# A nanobody interface with archaeal ribonuclease P protein component 1

The target is ribonuclease P protein component 1 from Candidatus Bathyarchaeota: MKVTPDIIRHEFIGVKGKIAESPHQSYVGICGEVIDETKNTFTILHKGKAKSVVKKSAIFDFKFSGGTIVEIDGKLLVGRPEDRLKKTLKRLW

The starting binder is a nanobody (VHH): QLQLVESGGGLVQAGGSMRLSCAASRNILFYPMGWHRQAPGKQRELVAKIVFDNTNYADSVKGRFTISRDNTKNTVYLQMNSLKVEDTAVYYCAAQLLGRSRLYWGQGTQVTVSS

Co-folded model of the target and the binder:
Amino acid sequence: MKVTPDIIRHEFIGVKGKIAESPHQSYVGICGEVIDETKNTFTILHKGKAKSVVKKSAIFDFKFSGGTIVEIDGKLLVGRPEDRLKKTLKRLW
Amino acid sequence: QLQLVESGGGLVQAGGSMRLSCAASRNILFYPMGWHRQAPGKQRELVAKIVFDNTNYADSVKGRFTISRDNTKNTVYLQMNSLKVEDTAVYYCAAQLLGRSRLYWGQGTQVTVSS
Repeated sequence: MKVTPDIIRHEFIGVKGKIAESPHQSYVGICGEVIDETKNTFTILHKGKAKSVVKKSAIFDFKFSGGTIVEIDGKLLVGRPEDRLKKTLKRLW
Repeated sequence: QLQLVESGGGLVQAGGSMRLSCAASRNILFYPMGWHRQAPGKQRELVAKIVFDNTNYADSVKGRFTISRDNTKNTVYLQMNSLKVEDTAVYYCAAQLLGRSRLYWGQGTQVTVSS
């Protein structure tokens, strides 16, 4: 799959993800396939157990076809796919 | 942690050209990238930045410098043409993850422009 900014305008069910950073220590190290997605959460199948993760509370590493790993702040993934990126470019240096 | 390594600096005569490279340790798709420079005794200043396909330049380098990136190589470039002695500085690659304020910096590469 070609990795472009448009990847965040699609649902993430079926994508393998890992939590790279979070202020919640219980989130760190969660890794597996995204099996469900809501406005504000992912459910990740971690070591055979479903783990619910609040999107805005984590930075994710997602693995796409071809082995490309893309790091994404979960704040960018809140809401409907078509609405993402609308306000994310504020506060750039 | 994202790591950035600059290369391509050195000595060049005024009026010459030089290309800087910045290799990132992971995919930079959602990282705004930029080049900054710091001359001795001066504050570090933004030279160029790139966000997706949008570029922005300091007035002092417009028309002479071009920032670009190759996402397949996780590398950002600064093509510097018509170099002036005033362009002499340490050039730093910088990155910021979209959605966060944290900046990642390279160690810098020296560019020296002789008359």

The site takes in the target's N-terminal segment (V3 to I8), strands bearing I59, D61 and T68 to D73, the helical K75 and L76, and a C-terminal stretch from L85 to W93. Initially, the nanobody's CDR1 loop lies mainly over the N-terminal segment and strands, CDR2 reaches P5 and the C-terminal stretch, and CDR3 extends from I59 to W93.

Numbering is sequential along each chain and follows no antibody scheme, and all mutations are in the binder. The structures and outcomes described here are all computed predictions, and none comes from an experiment.

## Hydrophobic contacts across the loops

Trial 1 introduces V51W and F52L into CDR2 of the starting design, and predicted affinity is lower. V51 only grazes target L89 and L92, whereas W51 lies against L89 and K90 and hydrogen-bonds to the L89 backbone. L52 keeps the phenylalanine's contact with target P5 but loses L89, and CDR1 gives up some contacts while gaining others. Either mutation could be responsible, and the starting design remains the current lead.

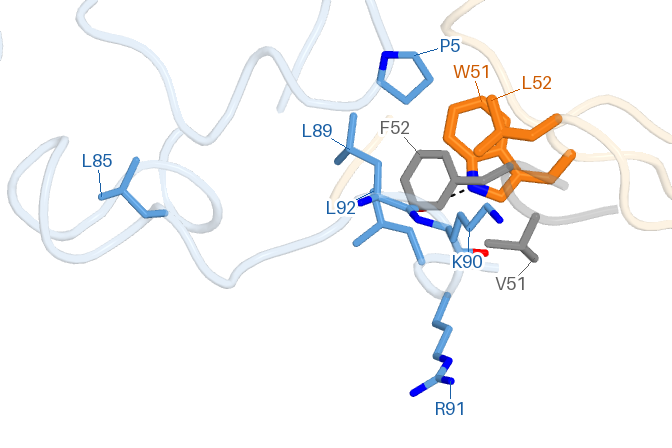
V51W and F52L near target P5, L89 and K90, with old side chains gray, new ones orange and target residues blue. Throughout, dashed lines are the polar contacts of just the one model drawn; the description keeps to bonds found in a majority of the models.

Trial 2, L29M in CDR1, lowers predicted affinity. Methionine still meets target V3, T4 and P5 but misses V70, which suggests that branched leucine fits this patch more fully than a flexible, unbranched chain.

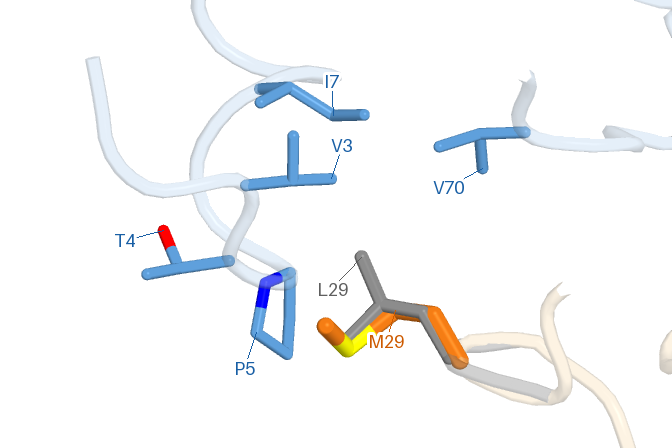
L29M beside target V3, T4, P5 and V70.

With L98N in CDR3, trial 3 gives much lower predicted affinity. Leucine rests against target L76 and L92, and the variant cannot be placed reliably on the target. A polar amide is probably a poor partner for these aliphatic side chains.

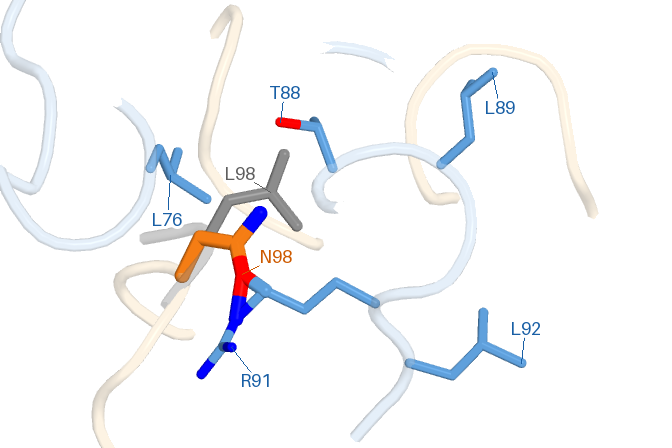
L98N near target L76, T88 and L92.

## The acidic strand surface and the C-terminal tail

Trial 4 combines F52D in CDR2 with R100V in CDR3, and predicted affinity falls sharply. In the current lead, F52 contacts target P5 and L89, while R100 lies along I59 and forms a salt bridge with D73. No dependable binding mode emerges for the variant. Placing a charge on a nonpolar patch and removing an ion pair are both plausible costs.

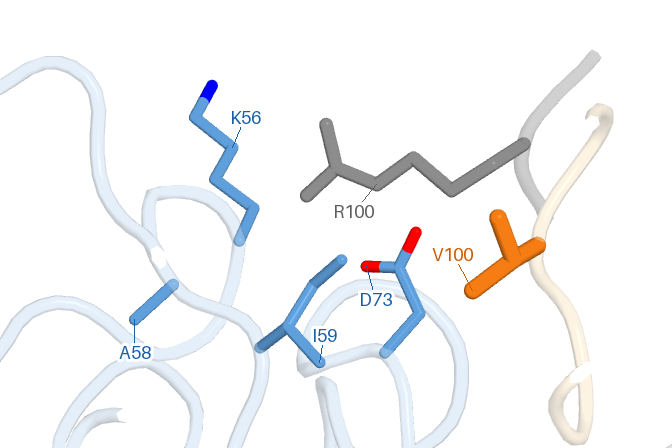
R100V near target I59 and D73.

Trial 5 pairs R26Y in CDR1 with R100I, giving far lower predicted affinity. The original arginines form salt bridges, R26 with target D61 and E71 and R100 with D73. Neutral replacements cannot complement these charges, but the variant's placement is too uncertain to show what they do instead.

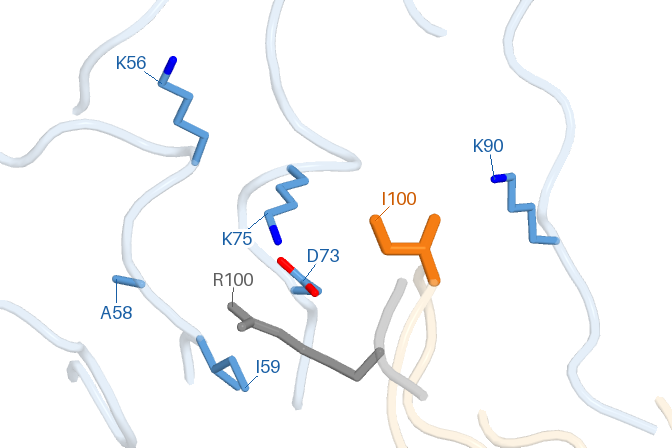
R100I with target I59, D73 and K75.

Trial 6, S101D in CDR3, leaves predicted affinity about the same. Neither serine nor aspartate makes a lasting contact with the target, and the mutation is not retained.

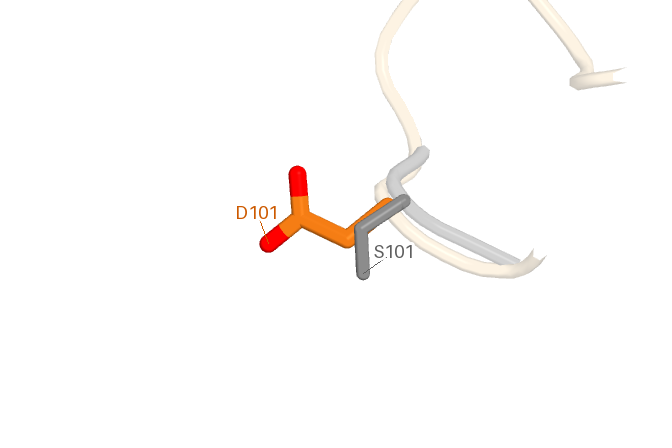
S101D, with no target residue near enough to be drawn.

In trial 7, N56K in CDR2 and Q96R in CDR3 make predicted affinity much higher. N56 has no stable partner, whereas K56 reaches target W93. Position 96 exchanges its contact with W93 for a hydrogen bond to the backbone of target L92. Binder K49 also settles against W93 and binder F52 against T88 and L92, although binder N27 leaves V70.

Long, cationic side chains can lie across an aromatic ring or donate hydrogen bonds to exposed carbonyls, so the pair may secure the target's tail. Their separate contributions are unknown, and both enter the current lead.

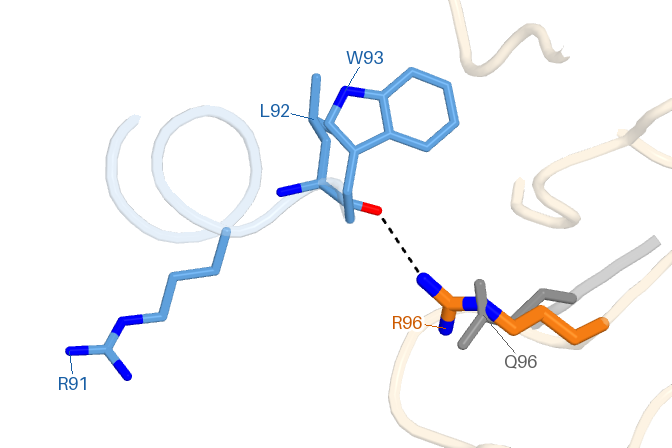
Q96R beside target R91, L92 and W93.

Trial 8 adds V51A and R100Q, and predicted affinity is higher. Alanine preserves the contacts that valine now makes with target L92 and W93. Glutamine stays against target I59 and replaces the salt bridge to D73 with a hydrogen bond. Because R100 also sits near target K75, a neutral amide may relieve repulsion while still engaging D73, though V51A could contribute too. Both mutations are carried forward.

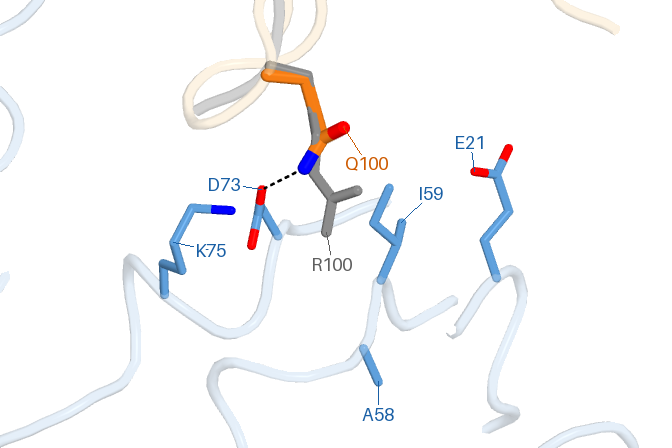
R100Q among target I59, D73 and K75.

## The N-terminal patch and neighbouring leucines

Trial 9 makes F30Q and A51I, with much lower predicted affinity. F30 occupies a hydrophobic surface formed by target P5, I7, I8, V70 and I72, and A51 adjoins L92 and W93. The variant yields no trustworthy complex. Glutamine is unlikely to replace the ring's broad nonpolar contact, and the bulk of isoleucine may add to the cost.

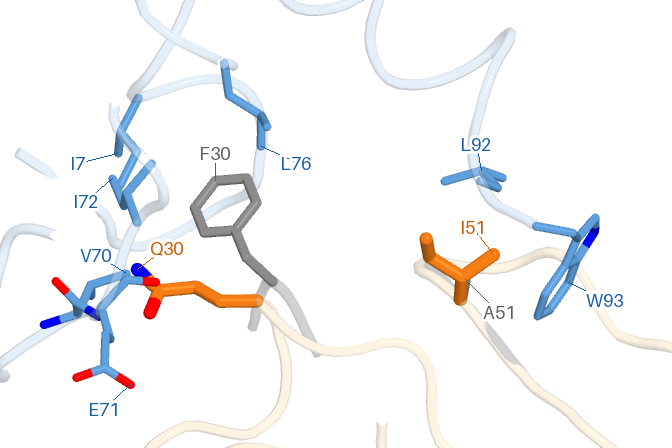
F30Q and A51I laid onto the earlier design's pose, near target I7, V70, I72, L92 and W93.

L29W and F52V, in trial 10, lower predicted affinity steeply. L29 ordinarily fits against target V3, T4, P5 and V70, while F52 bridges P5 to T88, L89 and L92. The new contacts cannot be assigned with confidence, but tryptophan may be too large for the first site and valine too short for the second.

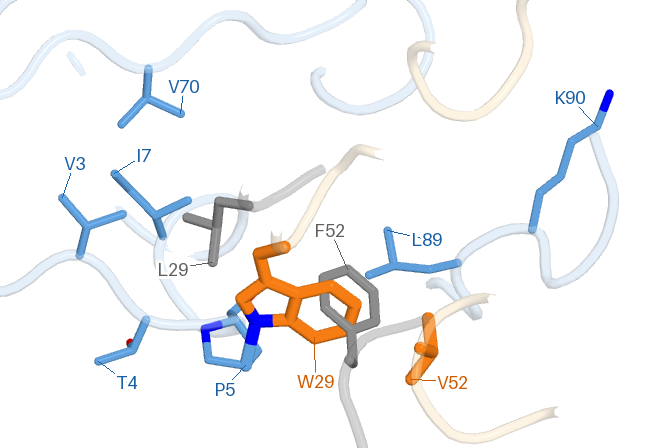
L29W and F52V near target V3, P5, V70 and L89.

Trial 11 joins K49L in CDR2 to L98N, and predicted affinity is far lower. In the current lead, K49 lies against target W93 and L98 against L76, T88 and L92; the variant has no reliable docking arrangement. Since L98N is damaging alone in trial 3, it may suffice here, leaving the effect of K49L unresolved.

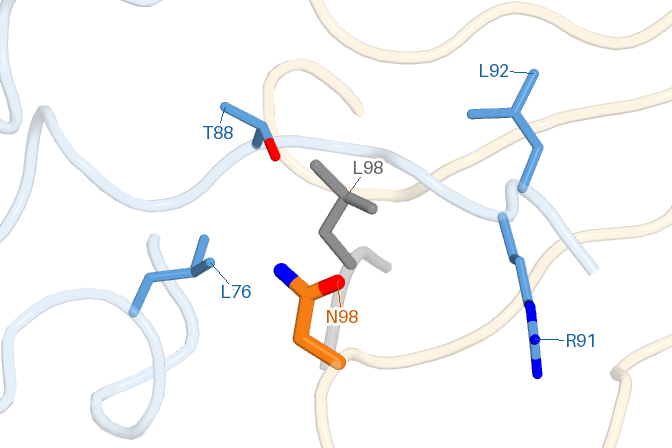
L98N with target L76, T88, R91 and L92.

Trial 12 tests L29Y alone and gives much lower predicted affinity. Like methionine, tyrosine keeps target V3, T4 and P5 but loses V70. Binder F30 also parts from P5, and binder L97 from D73. The rigid ring may therefore disturb how the surrounding loops sit, which would account for a larger penalty than methionine's.

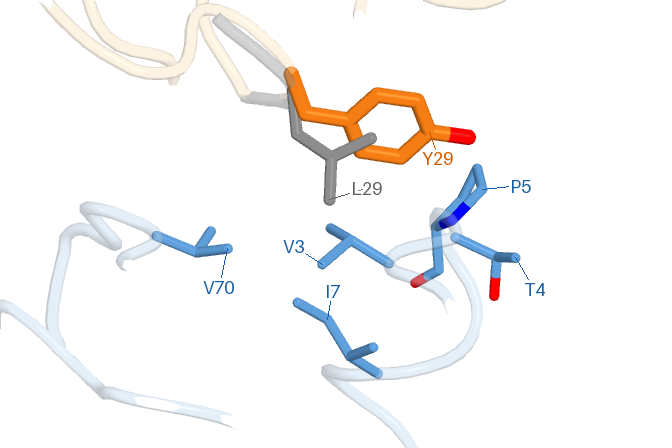
L29Y beside target V3, T4, P5 and V70.

In trial 13, F30Y accompanies I50M in CDR2, and predicted affinity drops far below the current lead's. I50 only brushes target W93, whereas F30 is surrounded by the nonpolar patch around I7 and V70. Burying a tyrosine hydroxyl there could be costly, although the variant's geometry is uncertain and I50M cannot be excluded.

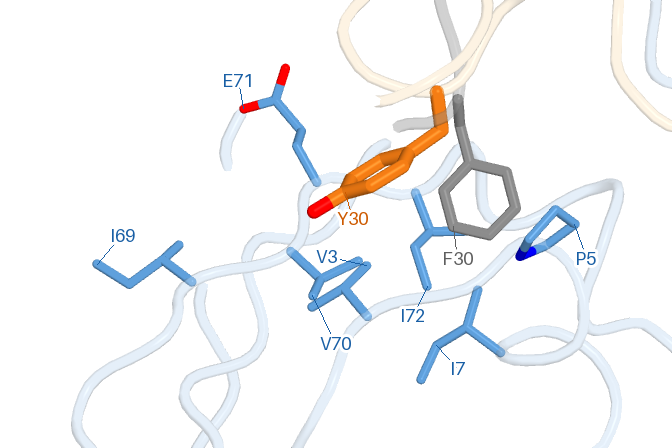
F30Y among target P5, I7, V70 and I72.

## The surroundings of W93 and the polar rim

Trial 14 brings together I50V and A51F, and predicted affinity is lower. Position 50 stays marginal to target W93, while F51 keeps W93 and trades L92 for L89. Binder F52 loses T88 and L92, and binder N54 loses L92, despite gains between binder R26 and D61 and binder P32 and W93. A large residue at 51 may displace its CDR2 neighbours.

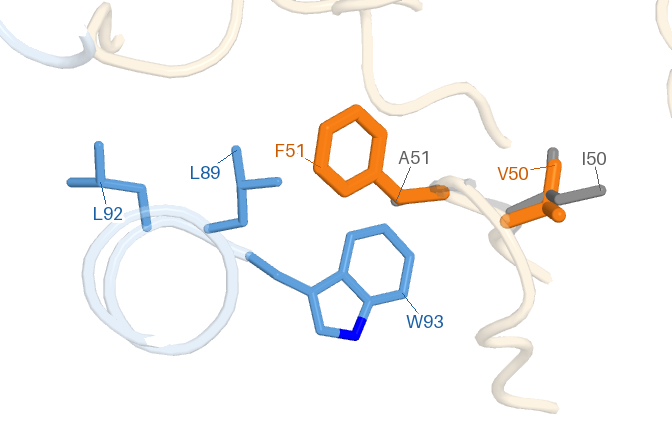
A51F and I50V near target L89, L92 and W93.

Y104R, the CDR3 mutation of trial 15, lowers predicted affinity. Tyrosine scarcely reaches target E21, whereas arginine forms a salt bridge with it, and binder R26 gains one with D61. These contacts do not explain the decline.

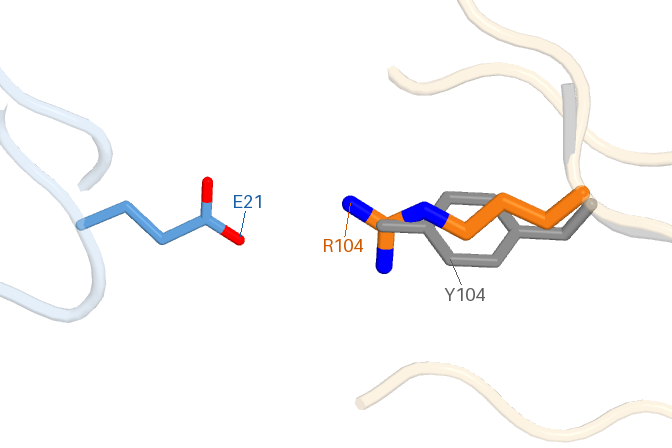
Y104R beside target E21.

Trial 16 introduces A51L and the CDR3 mutation G99D, making predicted affinity much lower. Leucine keeps alanine's contacts with target L92 and W93, but D99 loses the backbone hydrogen bond that glycine makes to target K75. Other contacts shift in both directions. Glycine may permit a loop shape that aspartate disfavours, even with a lysine nearby, though A51L may share the blame.

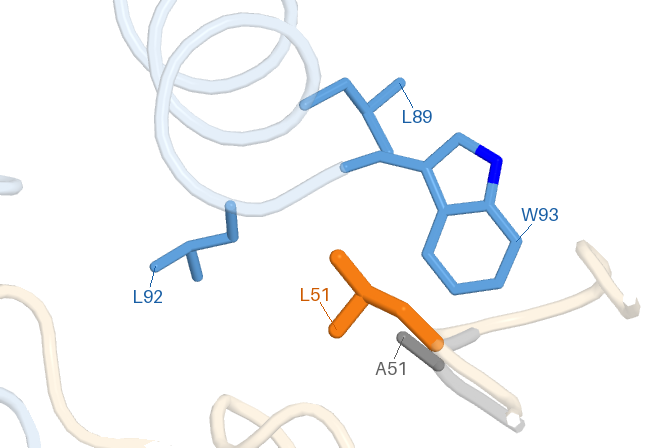
A51L near target L89, L92 and W93.

With P32F in CDR1 and L98K, trial 17 shows a large fall in predicted affinity. F32 meets target W93 more fully than proline does, but K98 retains only L76, losing T88 and L92. Binder K56 leaves W93 and binder R96 loses its hydrogen bond to L92, although R26 gains a salt bridge with target D61. Read alongside L98N, this suggests that position 98 needs a nonpolar side chain.

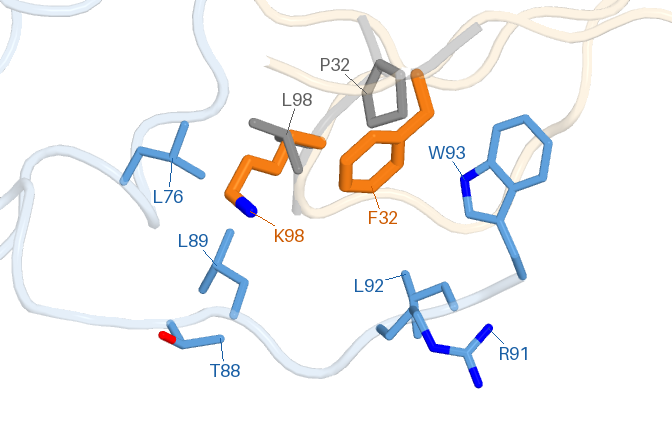
L98K and P32F with target L76, T88, L92 and W93.

Trial 18 combines R26N and Q100W, and predicted affinity is far lower. The salt bridge from R26 to target E71 dwindles to a glancing contact. W100 stays against target I59, but its hydrogen bond with D73 now involves the backbone. A new salt bridge from binder R102 to target E21 does not compensate. Both variants lacking R26 fare poorly, yet both also alter position 100, so the arginine's importance is an inference.

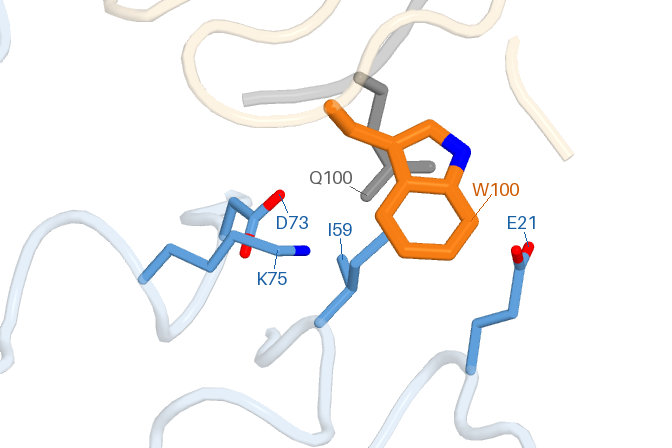
Q100W near target E21, I59, D73 and K75.

Trial 19 makes P32E alone, and predicted affinity is higher. Proline only skims target L92 and W93, whereas glutamate rests against W93. Binder F52 gains target L85, while binder N54 loses L92. Phenylalanine at 32 also reaches W93, but L98K obscures its effect in trial 17. Glutamate's benefit may come from its longer reach or from a freer backbone, and the variant becomes the current lead.

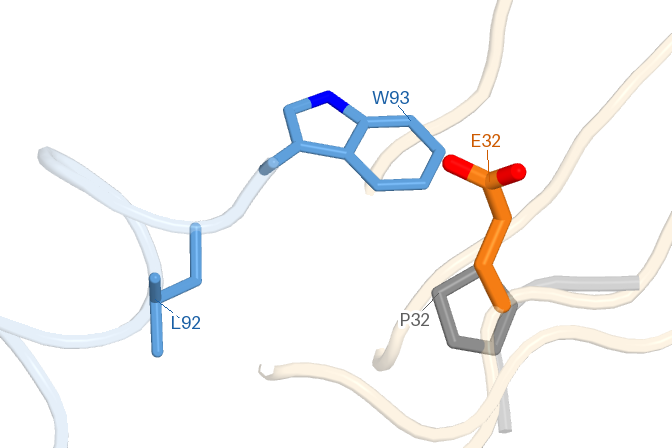
P32E beside target L92 and W93.

## The interface as a whole

The best design carries P32E, V51A, N56K, Q96R and R100Q, with a confidently modelled interface and much higher predicted affinity than the start: QLQLVESGGGLVQAGGSMRLSCAASRNILFYEMGWHRQAPGKQRELVAKIAFDNTKYADSVKGRFTISRDNTKNTVYLQMNSLKVEDTAVYYCAARLLGQSRLYWGQGTQVTVSS

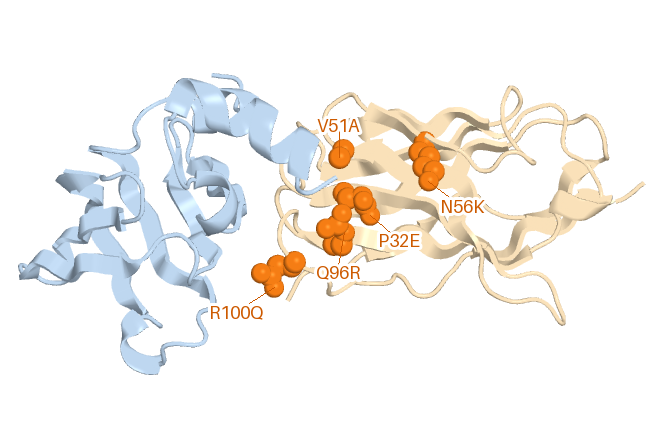
The final complex, with the target pale blue, the binder pale orange and side chains that differ from the start as orange spheres.

The predictions favor a binder that preserves its hydrophobic contacts: L29 and F30 on the patch around target P5 and V70, F52 between target P5 and L89, and L98 against target L76. Single mutations support leucine at 29 and 98 directly, while the case for the phenylalanines rests on paired changes.

At the target's tail, they favor glutamate at 32 against W93, a small residue at 51, and R96 bonded to the L92 backbone. K56 arrives with R96, although its W93 contact does not persist in the final model. Along the polar rim, the preferred arrangement has R26 paired with target E71, G99 bonded through its backbone to K75, and a neutral glutamine at 100 engaging D73.

The predictions argue against polar or charged replacements at the hydrophobic positions and against methionine or aromatic rings at 29. Less directly, they disfavor bulk at 51 and the loss of R26 or G99. An added salt bridge at the rim, as at position 104, does not by itself ensure higher predicted affinity.